# Editing a nanobody against a DUF4404 protein

The target was a DUF4404 domain-containing protein from Oceanospirillaceae, and the binder was a nanobody. All structures and binding outcomes described here were computed, and none was measured in an experiment.

Target sequence: MPETAIKEQLQALHQALGEHPELDNETKQLMQQVAQDIENMEQGDASDIAAGLKEQVIHFDNDHPTLAAVVRQIIDTLGRIGV

Starting nanobody: EVQLVESGGGLVQPGGSLRLSCAASGFLSYMFRYIHWVRRAPGKGEELVARIKASRGITYYADSVKGRFTISADISKNTAYLQMNSLRVEDTAVYYCARATLSYFGSDDVSLFQHWGQGTLVTVSS

The two are predicted to dock like this:
Amino acid sequence: MPETAIKEQLQALHQALGEHPELDNETKQLMQQVAQDIENMEQGDASDIAAGLKEQVIHFDNDHPTLAAVVRQIIDTLGRIGV
Amino acid sequence: EVQLVESGGGLVQPGGSLRLSCAASGFLSYMFRYIHWVRRAPGKGEELVARIKASRGITYYADSVKGRFTISADISKNTAYLQMNSLRVEDTAVYYCARATLSYFGSDDVSLFQHWGQGTLVTVSS
């Protein structure tokens, strides 16, 4: 169940990135790296990825609320996987 | 602007110690959780020295530095450290911190690393 949800959420992340070509390259690179890390994560990595994303998502709240919403869904799903 | 910045290099006598720091800024603080130290000695290629998954404390050391070097991280400061003890002349190199994706975290192939700092020079000489 969480593994299916994370795949769908990565698709939503890709769509959000494509809908916002004005995003700076550093943000796009970060989100691409996050997607790669999620696709290749081993047991225990989910909580590490979630913690790192929590530190970063606050930088998106005002400027990119749609992206922030997708990232927060990913954080929540990773938290359930890592429990 | 996103950066990895090394510091702490210098000249030291054999048997001495140095502590290198690697500070992440910008969005690369996310990437800090999986950090590698790589060195390049004069006339040689890159050698993976150590790596850490910071929040799990999982480490690896090259055989050439085991027992002498310790990698650590302070996630709250987005800084990784390399404590280098019992330094030898052959440890002379430019030291870089670097990051790869998780699929390459356990790899010794430094050509797969995506983000690099500028390097800090360590010279071990009597």

Residues are numbered sequentially along each chain, without an antibody numbering scheme. The target's site was largely helical and ran from Glu26 to Gln56. It mixed acidic residues, including Asp37, Glu42, Asp45 and Asp48, with the hydrophobic Leu30, Val34, Met41 and Ile49.

In the starting nanobody, Tyr30 of CDR1 and Arg99 and Leu102 of CDR3 converged on target Asp37. Each step was made from, and compared with, the best design so far, called the working design.

## Step 1: Arginine 33 to asparagine

There was reason to expect that changing arginine 33 to asparagine made binding stronger. In CDR1, Arg33 had rested against target Ala51 and Gly52 and formed a salt bridge with Glu55, whereas Asn33 only grazed target Asp48. The bridge was evidently dispensable, although the contacts did not explain the gain. The edit was kept.

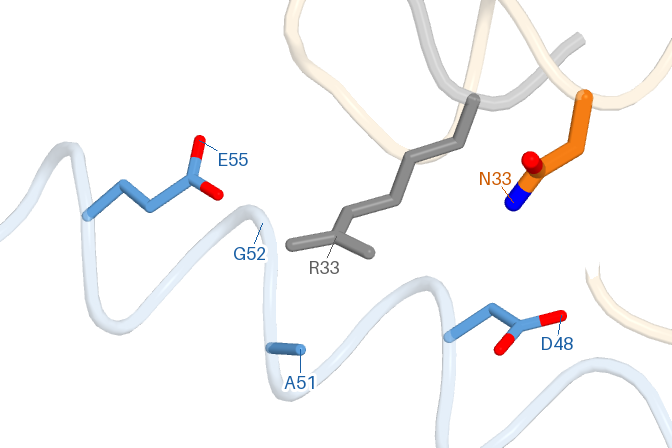
Arginine 33 to asparagine, with the old side chain gray, the new one orange, and target Asp48, Ala51, Gly52 and Glu55 blue. The close-ups each come from a single predicted structure, whose polar contacts are dashed; the text counts only contacts that most of the models share.

## Step 2: Lysine 53 to leucine

With lysine 53 changed to leucine, the nanobody was predicted to be a far inferior binder. Lys53 in CDR2 had paired with target Asp45, and the variant could not be placed reliably. Leucine cannot complement a carboxylate, which probably accounted for the loss. Lysine stayed.

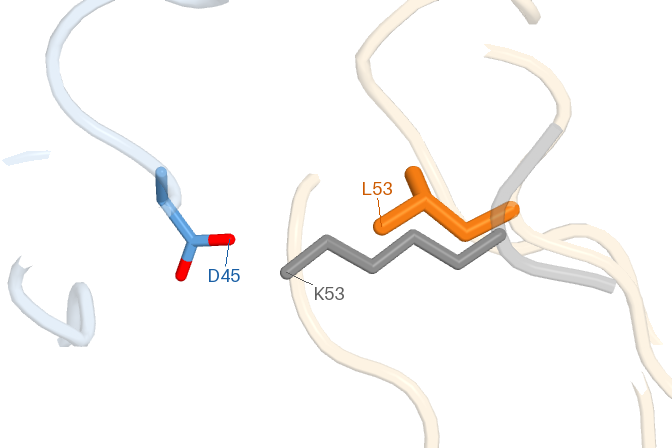
Lysine 53 to leucine, overlaid on the earlier pose beside target Asp45.

## Step 3: Tyrosine 30 to isoleucine

In the tyrosine 30 to isoleucine variant, the modelled hold on the target was far weaker. Tyr30 had lain against target Val34, Asp37, Asp48 and Ile49 while hydrogen bonding to Asp37. Isoleucine is hydrophobic but lacks tyrosine's reach and hydroxyl. No dependable pose emerged, and the edit was dropped.

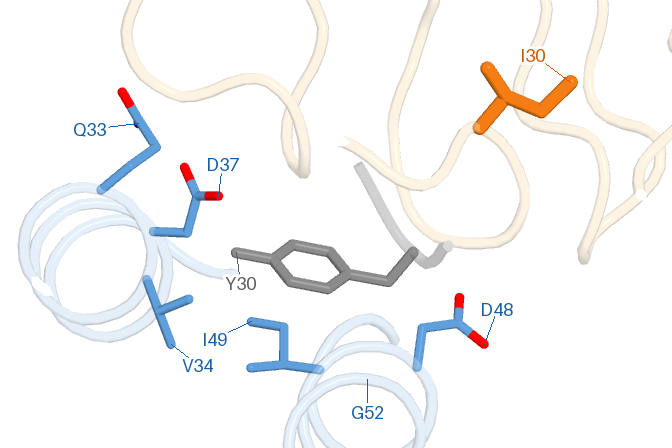
Tyrosine 30 to isoleucine, overlaid on the earlier pose near target Val34, Asp37, Asp48 and Ile49.

## Step 4: Tyrosine 30 to histidine

Changing tyrosine 30 to histidine was expected to weaken binding greatly. Histidine offers a ring and can form hydrogen bonds, yet the pose was again uncertain. Together, the two replacements suggested that tyrosine's size and geometry let it cover the target's hydrophobic residues while bonding to Asp37. Tyrosine stayed.

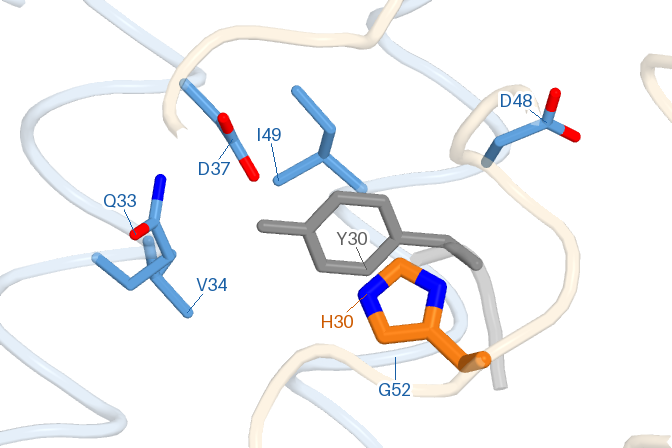
Tyrosine 30 to histidine, overlaid on the earlier pose near target Val34, Asp37, Asp48 and Ile49.

## Step 5: Leucine 102 to phenylalanine

With leucine 102 changed to phenylalanine, the nanobody was predicted to be a superior binder. Leu102 had touched target Asp37, Met41 and Asp45. Phe102 preserved these contacts, reached target Asn40 and made a backbone hydrogen bond to Asp37, so the broad ring probably filled this surface better. Among other shifts, binder Val2, Leu28 and His115 gained contacts. This became the working design.

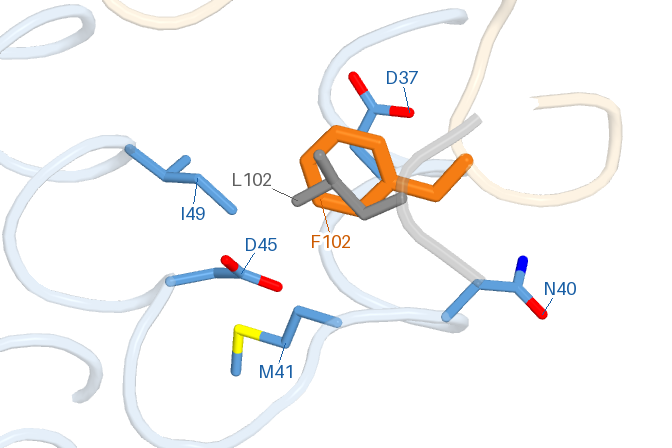
Leucine 102 to phenylalanine, with target Asp37, Asn40, Met41, Asp45 and Ile49.

## Step 6: Serine 103 to lysine

In the serine 103 to lysine variant, the computed hold was far weaker. Ser103 in CDR3 had hydrogen bonded to target Asn40, which lysine merely brushed. Binder Val2, Leu28 and Arg99 also lost contacts, suggesting that in this background the edit disturbed the wider fit. It was not adopted.

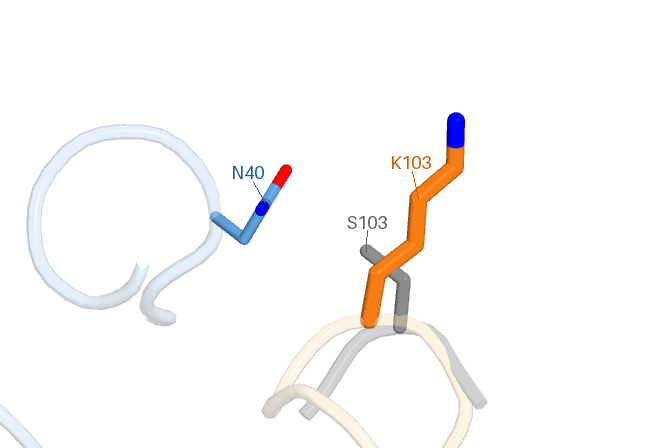
Serine 103 to lysine beside target Asn40, with the old binder overlaid on the new pose.

## Step 7: Glycine 26 to leucine, methionine 31 to glutamine, histidine 115 to threonine

There was reason to expect that these three edits made binding much weaker. In CDR1, position 26 remained marginal, while Gln31 gave up methionine's packing against target Leu30. In CDR3, Thr115 lost histidine's hydrogen bond to target Gln33. No single edit could be blamed, and all were discarded.

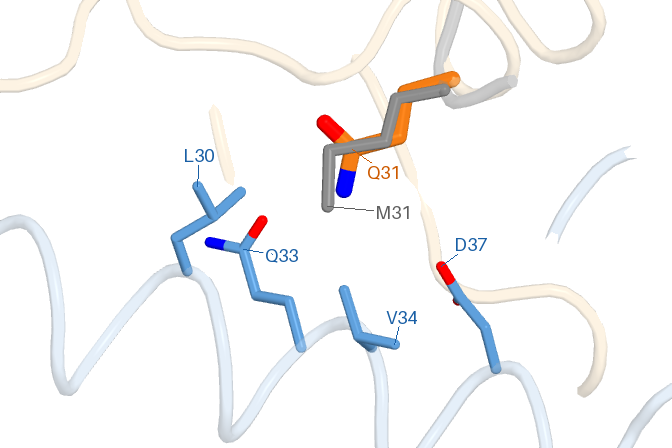
Methionine 31 to glutamine, with target Leu30, Gln33, Val34 and Asp37.

## Step 8: Leucine 112 to tyrosine

With leucine 112 changed to tyrosine, the nanobody was predicted to be an inferior binder. Neither residue at this CDR3 position touched the target consistently, so the effect was presumably indirect. Contacts shifted elsewhere: target Gln33, for example, lost its hydrogen bond with binder Arg99 and gained one with binder Gln114. Leucine stayed.

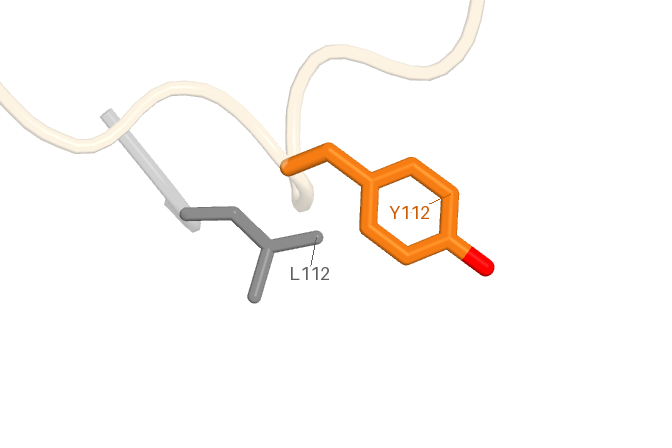
Leucine 112 to tyrosine, with no target residue near enough to draw.

## Step 9: Serine 29 to tyrosine

In the serine 29 to tyrosine variant, the modelled hold was far weaker. Ser29 in CDR1 had hydrogen bonded to target Glu55, and the variant found no convincing placement. A bulky ring may not have fitted so near the target helix. The edit was rejected.

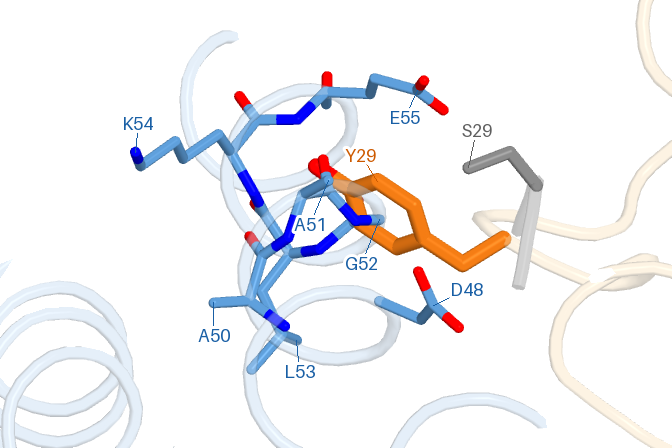
Serine 29 to tyrosine, overlaid on the earlier pose near target Ala51, Gly52 and Glu55.

## Step 10: Phenylalanine 102 to arginine

Changing phenylalanine 102 to arginine was expected to weaken binding. Arginine lay against target Glu42, abandoning the ring's packing around Met41 and the backbone hydrogen bond to Asp37. Despite the nearby acids, this position appeared to favor hydrophobic bulk over positive charge. Phenylalanine stayed.

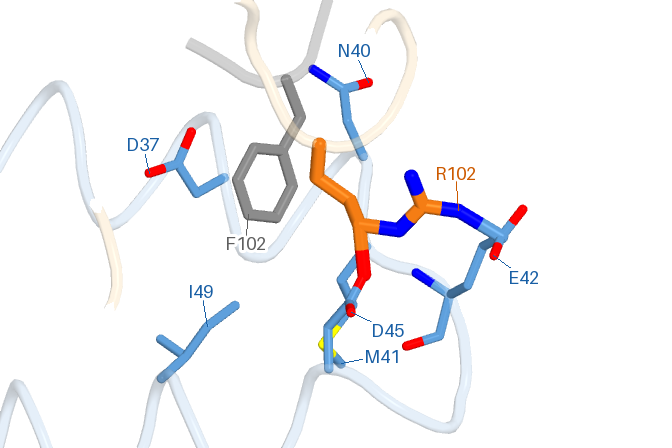
Phenylalanine 102 to arginine, with target Asp37, Asn40, Met41, Glu42, Asp45 and Ile49.

## Step 11: Serine 29 to alanine, isoleucine 52 to leucine, lysine 53 to asparagine

With these edits installed, the nanobody was predicted to be a far inferior binder, and its pose was unresolved. Ala29 lacked serine's hydroxyl, near target Glu55, and Asn53 lacked the charge that had paired with target Glu42 and Asp45. Binder Ile52 had made no lasting contact. Losing the lysine was a plausible cause, as in step 2, but was not isolated here. None was kept.

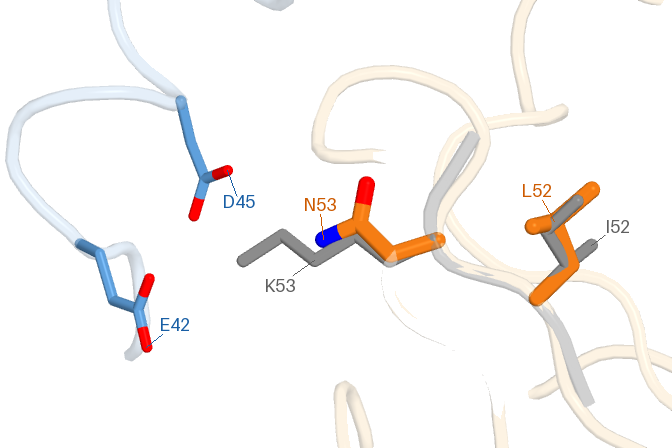
Lysine 53 to asparagine and isoleucine 52 to leucine, overlaid on the earlier pose near target Glu42 and Asp45.

## Step 12: Threonine 101 to arginine

In the threonine 101 to arginine variant, the computed hold was far weaker. Thr101 in CDR3 had nestled against target Gln33 and Gln36, hydrogen bonding to the latter. Arginine made only a backbone hydrogen bond to target Gln33, and binder Tyr34 lost its bond to target Asp45. The compact threonine probably fitted better, and it stayed.

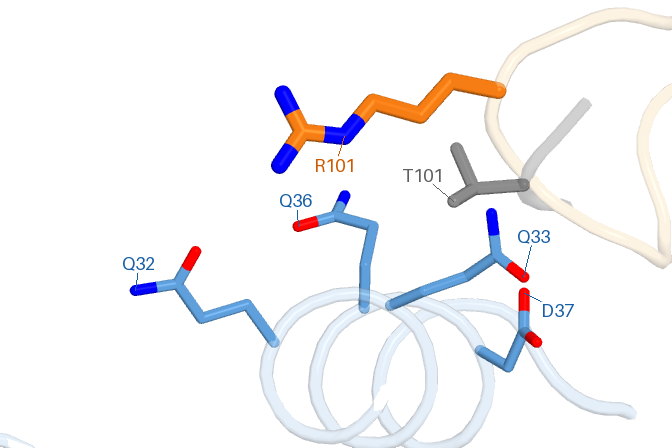
Threonine 101 to arginine, with target Gln32, Gln33, Gln36 and Asp37.

## Step 13: Glycine 106 to tyrosine

There was reason to expect that changing glycine 106 to tyrosine made binding stronger. Gly106 in CDR3 had no regular partner, whereas tyrosine hydrogen bonded to Glu42 in the target's loop. Binder Tyr34 also gained contacts with target Asp45 and Asp48. The benefit plausibly came from engaging more of this acidic patch, and the edit was carried forward.

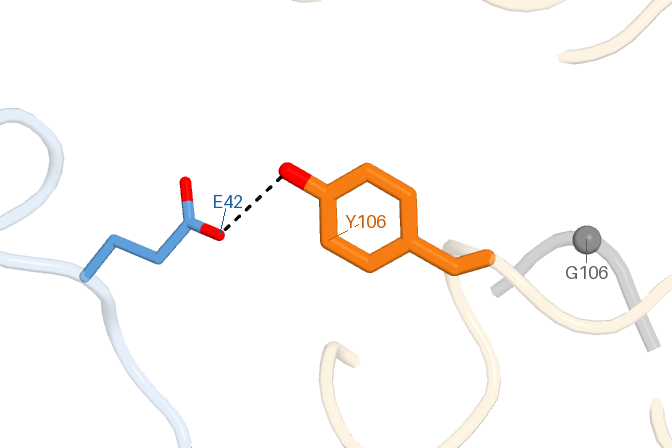
Glycine 106 to tyrosine, with target Glu42.

## Step 14: Serine 103 to lysine, aspartate 108 to proline, leucine 112 to tyrosine

With these CDR3 edits installed, the nanobody was predicted to be a roughly equivalent binder. Lys103 leaned on target Asn40 as serine had, while binder positions 108 and 112 made no persistent contact. Two of these edits had been unfavorable alone, so their effects seemed to depend on the surrounding sequence. The working design was unchanged.

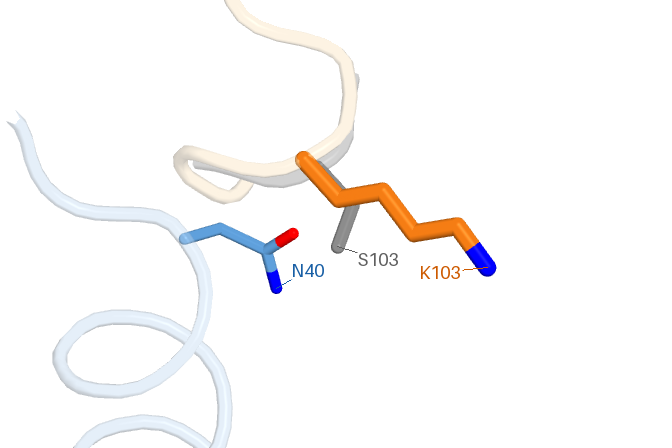
Serine 103 to lysine, with target Asn40.

## Step 15: Arginine 99 to threonine

In the arginine 99 to threonine variant, the modelled hold was far weaker. Arg99 had formed a salt bridge with target Asp37 and a hydrogen bond with Gln33. The short, neutral threonine made neither, which likely explained the loss. Arginine stayed.

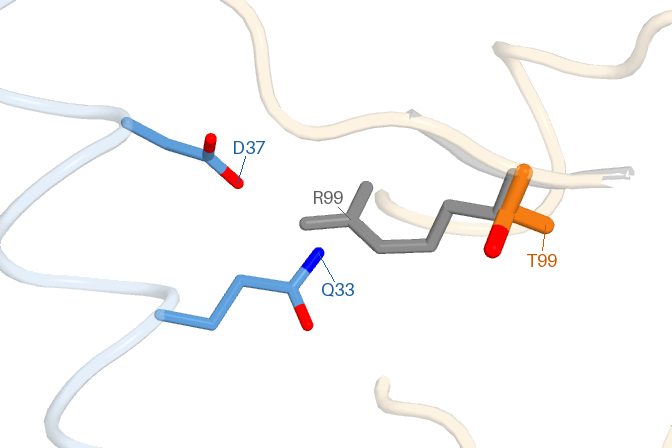
Arginine 99 to threonine, with target Gln33 and Asp37.

## Step 16: Asparagine 33 to lysine, serine 103 to lysine, aspartate 108 to proline

Together, these edits were expected to strengthen binding. Lys33 formed a salt bridge with target Asp48, which asparagine had only skimmed. Lys103 touched target Gln36 as well as Asn40, and Pro108 had no steady partner. The new bridge was an attractive explanation, but this variant differed from that of step 14 at both positions 33 and 112, so it was not isolated. All three edits were kept.

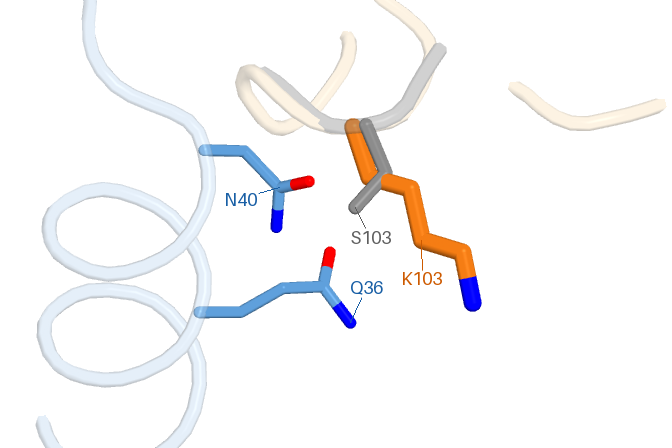
Serine 103 to lysine, with target Gln36 and Asn40.

## Step 17: Lysine 53 to tyrosine, lysine 103 to glycine, tyrosine 106 to glycine

With these edits installed, the nanobody was predicted to be a far inferior binder. Tyr53 offered a hydrogen bond to target Asp45 in place of salt bridges to Glu42 and Asp45. Gly103 scarcely reached target Asn40, and Gly106 no longer engaged target Glu42. Any of these losses could have contributed, and the edits were discarded.

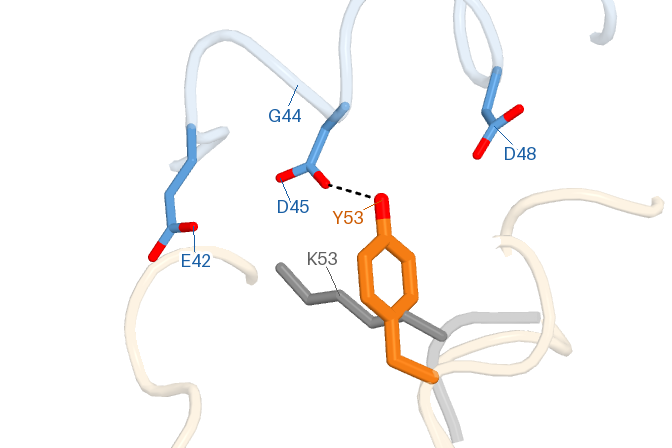
Lysine 53 to tyrosine, with target Glu42, Gly44, Asp45 and Asp48.

## The final design

The best design came from step 16. It differed from the start by Lys33, Phe102, Lys103, Tyr106 and Pro108, and was predicted to bind far better, through a confidently modelled interface.

Final nanobody: EVQLVESGGGLVQPGGSLRLSCAASGFLSYMFKYIHWVRRAPGKGEELVARIKASRGITYYADSVKGRFTISADISKNTAYLQMNSLRVEDTAVYYCARATFKYFYSPDVSLFQHWGQGTLVTVSS

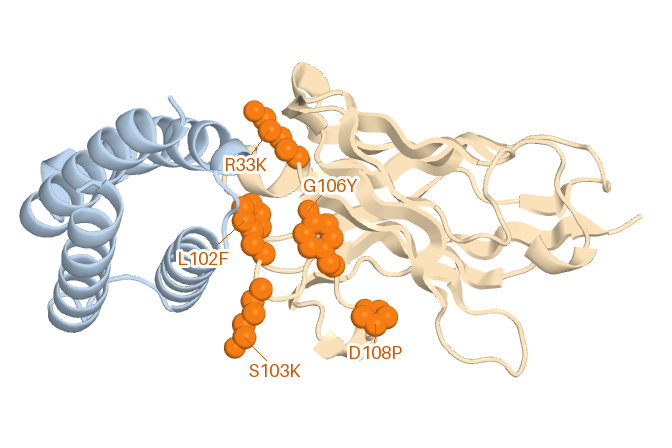
The final complex, with the target pale blue, the binder pale orange and the side chains that differ from the start as orange spheres.

## What this target wants from a binder

The predictions favored an interface built around target Asp37, with binder Tyr30 supplying packing and a hydrogen bond, Arg99 a salt bridge, and Phe102 a hydrophobic ring. Opposite target Glu42, Asp45 and Asp48, they favored positive charges and hydrogen bond donors. Binder Lys53 and Tyr106 were supported by single edits, Lys33 only in combination, and Tyr34, Ser55 and Arg56 by their contacts alone.

The predictions argued against replacing binder Tyr30, removing the charge at 53 or 99, or putting large side chains in place of Ser29 and Thr101. They also argued against adding positive charge merely because the target was acidic: arginine was unfavorable at 101 and 102, and lysine at 103 was accommodated only alongside other edits.